The target is a helix-turn-helix domain-containing protein from Alphaproteobacteria, possibly a single domain of it.

Target sequence: MPPQKNPTKDAARLKTVKQVAFEDNVSEKTVRRAIDAGLLEVIRTGPRGRLIRIHPDAHMAYRRRRDW

The site spans two stretches. One runs from helical T8 and K9 into a loop carrying A12, R13 and L14. The other comprises strand residues I43, T45, L51 and R53 and the intervening loop with G46, P47, R48 and R50. The binder is a 94-residue minibinder that presents a β-sheet and its second helix to this site.

Starting binder sequence: DNAVEEEVIPVKSDKDAEKKVKEVIEKYAKKGYEPKAMDVILVTKDLILIDVAVMKKGEQPKLIVIQHVNGYLFVEVYKVDKKDMEEWVKKVLQ

All structures and binding outcomes are computed predictions, not measurements. Mutations always refer to the binder, and each variant is built on and compared with the best design so far.

Q67F replaces a strand 4 glutamine that lies against target L14 and hydrogen-bonds to its backbone. With this mutation, the target is predicted to find the binder a far looser partner. No reliable bound arrangement emerges. Phenylalanine cannot supply the hydrogen bond, and its ring may crowd the loop.

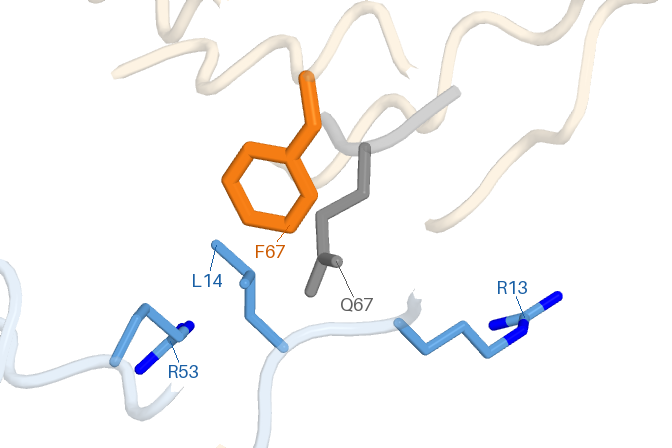
Q67F beside target R13, L14 and R53, with the old side chain in gray, the new one in orange and target residues in blue. The close-ups each come from a single predicted structure, whose polar contacts are dashed; a bond that most other predictions lack is treated as absent in the text.

F74L changes a strand 5 ring that rests against target K9, D10 and R13. Per the model, it probably does little to affinity, and F74 stays. Leucine retains only the R13 contact, suggesting that the ring's wider reach is dispensable.

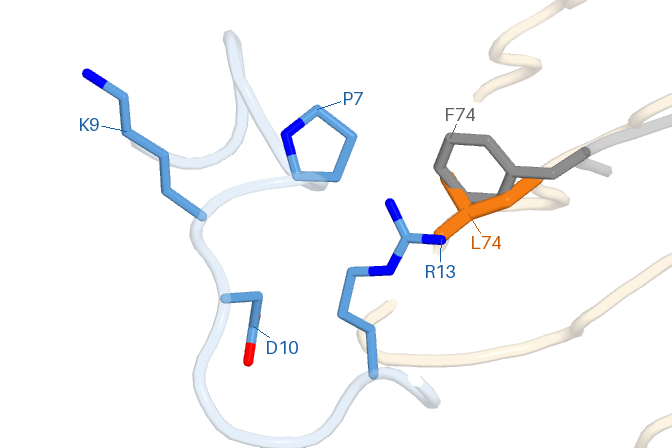
F74L with target P7, K9, D10 and R13.

D51E+Y78R alters a strand 3 aspartate hydrogen-bonded to target T45 and the G46 backbone, and a strand 5 tyrosine that contacts target L51 and hydrogen-bonds to R53. The variant is predicted to engage the target less strongly than the best design so far. Its placement is uncertain. Glutamate may overreach, or arginine may repel target R53, but the effects cannot be separated.

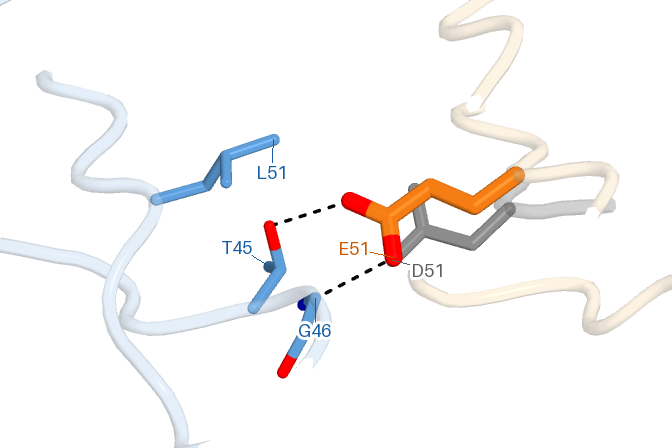
D51E with target T45, G46 and L51.

W88I replaces a helix 2 tryptophan lying over target G46 and P47. Predicted binding after this mutation is tentatively reduced. Isoleucine reaches P47 but not G46, and binder L63 loses P47 as neighboring contacts shift. A broad ring probably covers this loop better than a short, branched side chain.

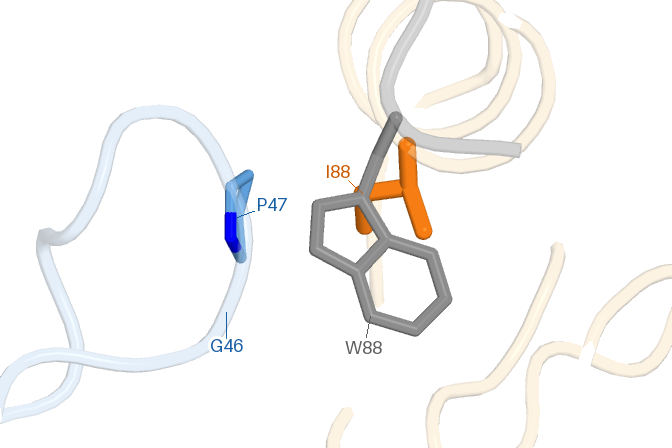
W88I with target G46 and P47.

L63F enlarges a strand 4 leucine that contacts target P47. The target is expected to find this binder an essentially unchanged partner, so L63 remains. Phenylalanine touches target G46, P47 and L51, but binder D51 loses its hydrogen bond to the G46 backbone. The gain and loss may cancel.

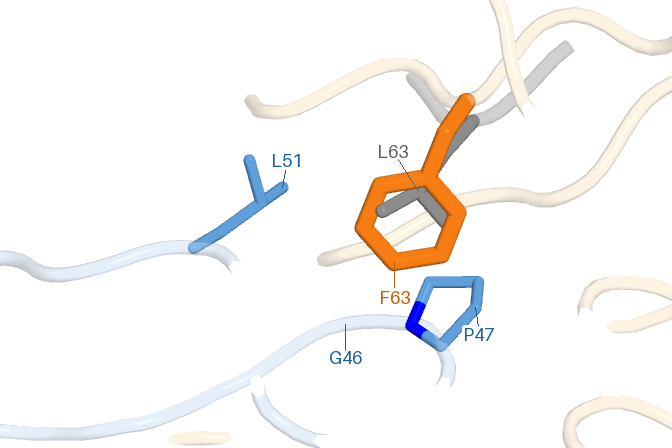
L63F with target G46, P47 and L51.

L63V shortens the same leucine beside target P47. In the model, this probably lowers affinity. Valine meets target L51 instead of P47, and new contacts from binder V43 to target L14 and I43 do not compensate. The position seems to need enough length to reach the proline, as leucine and phenylalanine have.

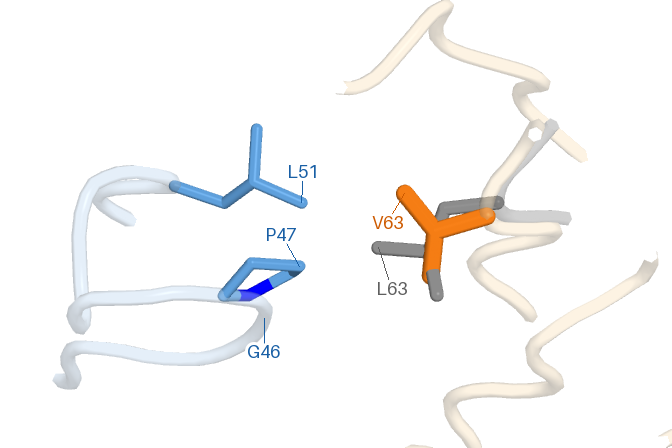
L63V with target G46, P47 and L51.

D51Y puts tyrosine in place of the aspartate that hydrogen-bonds to target T45 and G46. The variant is computed to engage the target far less strongly than the best design so far. The complex cannot be modelled with confidence. A bulky ring is probably unable to reproduce the close polar fit of the short carboxylate.

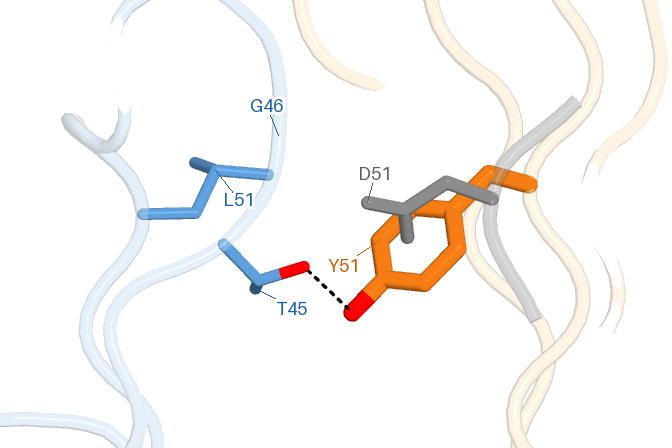
D51Y with target T45, G46 and L51.

D84E lengthens a helix 2 aspartate that lies against target R48 and forms a salt bridge with it. Predicted binding is tentatively improved, and the mutation is carried forward. Glutamate keeps those interactions and adds a salt bridge to target R50. The extra methylene likely lets the carboxylate reach both arginines.

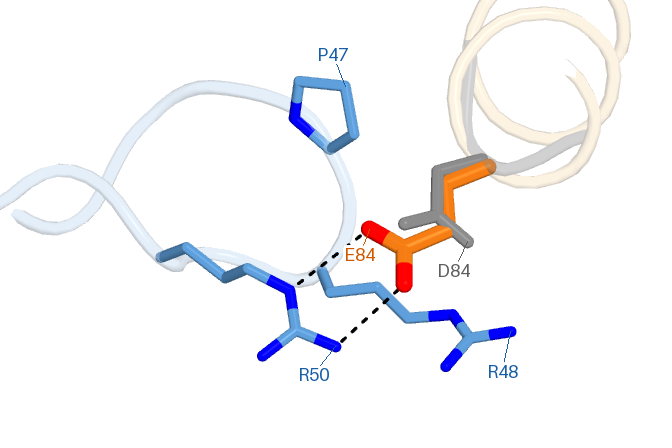
D84E with target P47, R48 and R50.

N70D+F74Y changes a loop asparagine touching target K9 and the phenylalanine that now contacts target K9 and R13. The target is predicted to find this an about equally tight partner, and neither mutation is kept. D70 only grazes target T8, K9, A11 and A12, Y74 retains R13, and binder Y72 loses K9. As with F74L, close contact with this lysine appears to matter little.

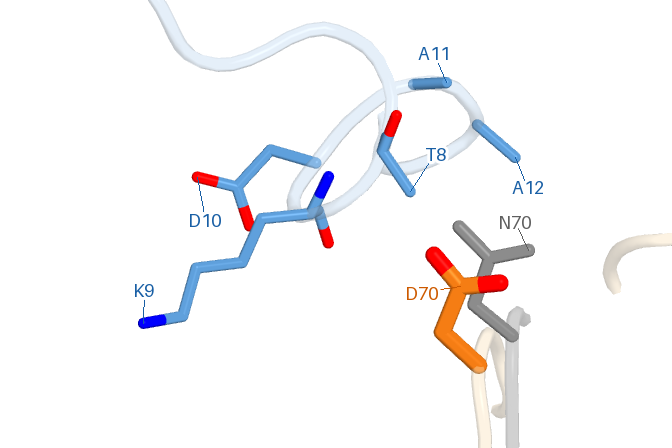
N70D with target T8, K9, D10, A11 and A12.

N2Q+E87M alters an N-terminal asparagine that brushes target K18 and a helix 2 glutamate paired with target R48. Per the model, the combination probably lowers affinity. Q2 remains marginal, while M87 makes no lasting contact with the target. The lost salt bridge is the likelier cause, although neither mutation is tested alone.

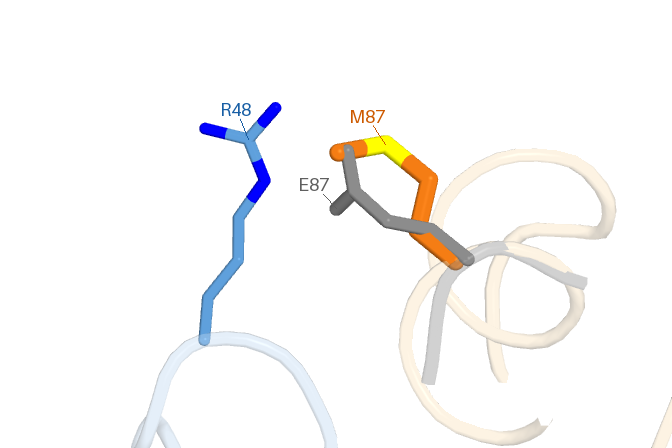
E87M with target R48.

L47A trims a strand 3 leucine that sits against target L14. The variant is predicted to engage the target much less strongly than the best design so far. Alanine no longer makes steady contact, and binder L49 also loses L14, while binder L63 gains target L51. The two strand 3 leucines probably act together to bury this hydrophobic side chain.

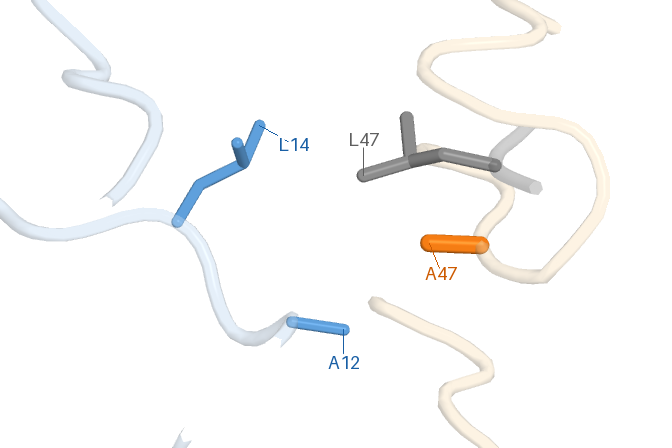
L47A with target A12 and L14.

A3P changes an N-terminal loop alanine that has no persistent target contact. Predicted binding is tentatively unchanged, and A3 is retained. Proline also stays clear of the target, so its backbone restraint presumably has little bearing on the interface.

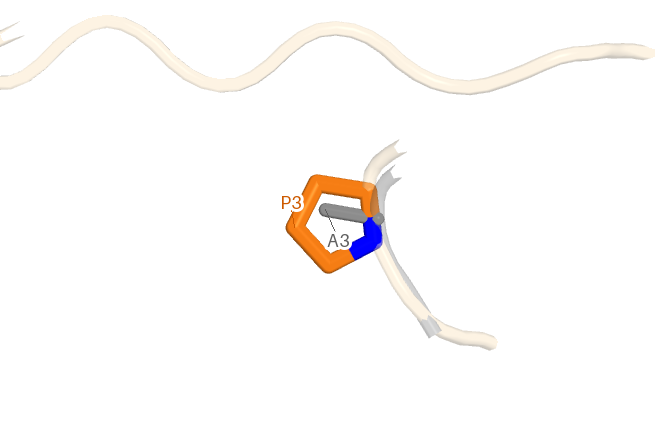
A3P, with no target residue near enough to be drawn.

N2E+D51K replaces the asparagine near target K18 and the aspartate bonded to target T45 and G46. The target is expected to find this binder a looser partner. E2 forms a salt bridge with target K18, and K51 still hydrogen-bonds to T45 but touches G46 without bonding to its backbone. Binder V43 and V65 gain contacts, while I41 loses target T45 and L63 loses target P47. A long, positive side chain may disturb this arginine-rich region, though the paired mutation leaves the cause open.

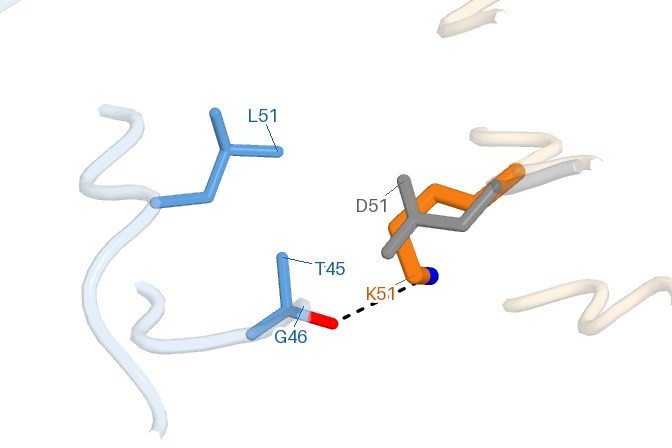
D51K with target T45, G46 and L51.

L49Q+E84S changes a strand 3 leucine contacting target L14 and the glutamate bridging target R48 and R50. In the model, this probably lowers affinity sharply. No dependable binding geometry is found. The variant both makes a hydrophobic contact polar and removes a complementary charge, and either could be responsible.

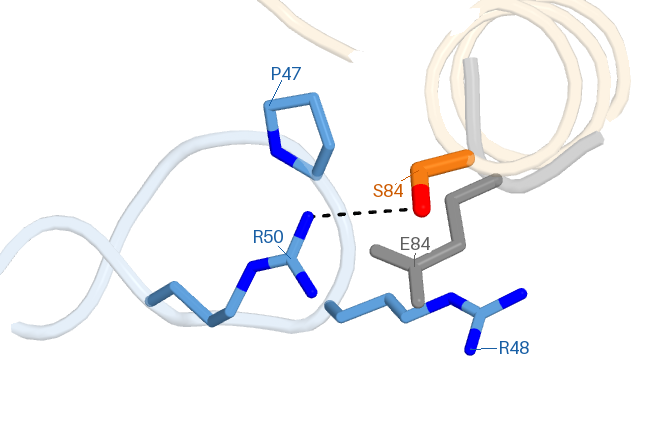
E84S with target P47, R48 and R50.

Q67F is tried again, now alongside E84, replacing the glutamine that touches target L14 and bonds to its backbone. The variant is predicted to engage the target far less strongly than the best design so far. Its position is again unresolved, suggesting that the added salt bridge cannot offset the loss of this glutamine.

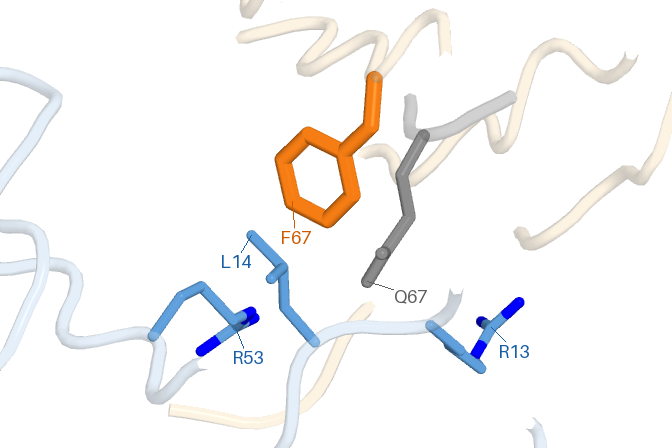
Q67F in the E84 background, with target R13, L14 and R53.

D39E+E76D lengthens a strand 2 aspartate with no steady hold on the target and shortens a strand 5 glutamate paired with target R13 and R53. Predicted binding is tentatively improved, and both mutations are carried forward. E39 still makes no lasting contact, and D76 keeps only the R53 salt bridge. These contacts do not explain the gain, and neither mutation can be credited individually.

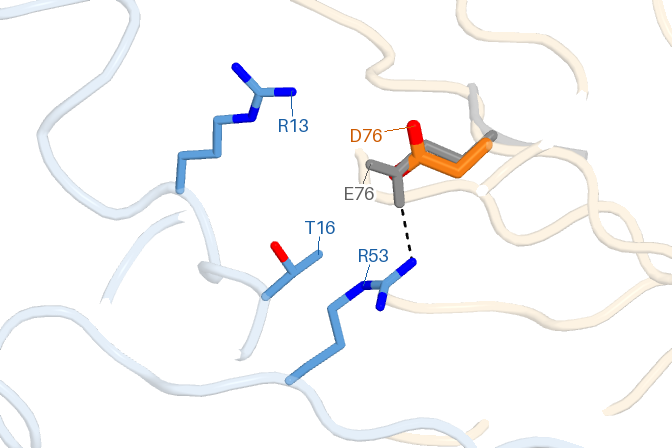
E76D with target R13, T16 and R53.

Y78L replaces the tyrosine that contacts target L51 and hydrogen-bonds to target R53. The target is predicted to find this binder a much looser partner. Leucine keeps the L51 contact but cannot bond to R53. Despite small gains elsewhere, binder V69 loses target R13, and binder N70 loses a hydrogen bond to the target K9 backbone. The tyrosine may therefore help set the orientation of the whole sheet.

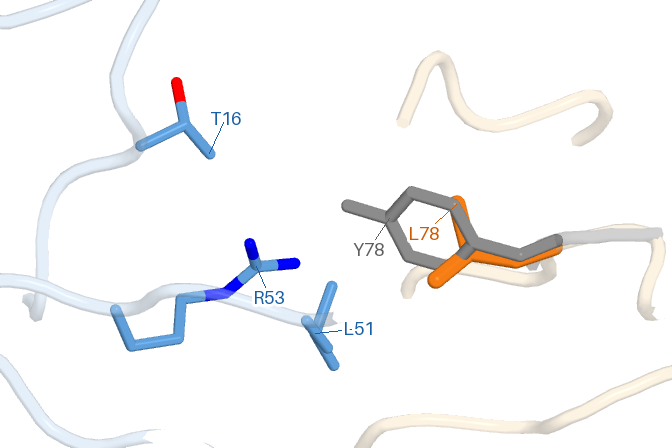
Y78L with target T16, L51 and R53.

The best design overall carries D39E+E76D+D84E. It is predicted to bind far better than the starting design, with a confidently modelled interface.

Final binder sequence: DNAVEEEVIPVKSDKDAEKKVKEVIEKYAKKGYEPKAMEVILVTKDLILIDVAVMKKGEQPKLIVIQHVNGYLFVDVYKVDKKEMEEWVKKVLQ

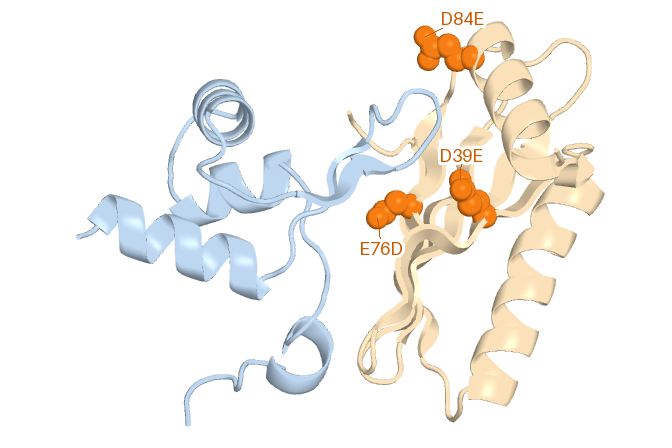
The final complex, with the target in pale blue, the binder in pale orange and side chains that differ from the start as orange spheres.

For this target, the predictions favor hydrophobic cover of L14 by binder L47 and L49, with binder Q67 hydrogen-bonding to the adjoining backbone. At target T45 and G46 they favor the short aspartate at binder position 51, since every variant with a larger residue there fares worse. Target P47 is best covered by binder W88 together with leucine or phenylalanine at position 63. The target's arginines suit acidic partners, with binder E84 spanning R48 and R50, E87 at R48, and D76 at R53. Binder Y78 adds a hydrogen bond to target R53 while covering target L51.

Binder positions 3 and 74 tolerate the substitutions tried. The predictions disfavor aromatic rings at binder positions 51 and 67, smaller side chains at 47, 63 and 88, and leucine at 78. Less certainly, because the evidence comes from paired mutations, they also disfavor a polar residue at 49 and loss of the negative charge at 84 or 87.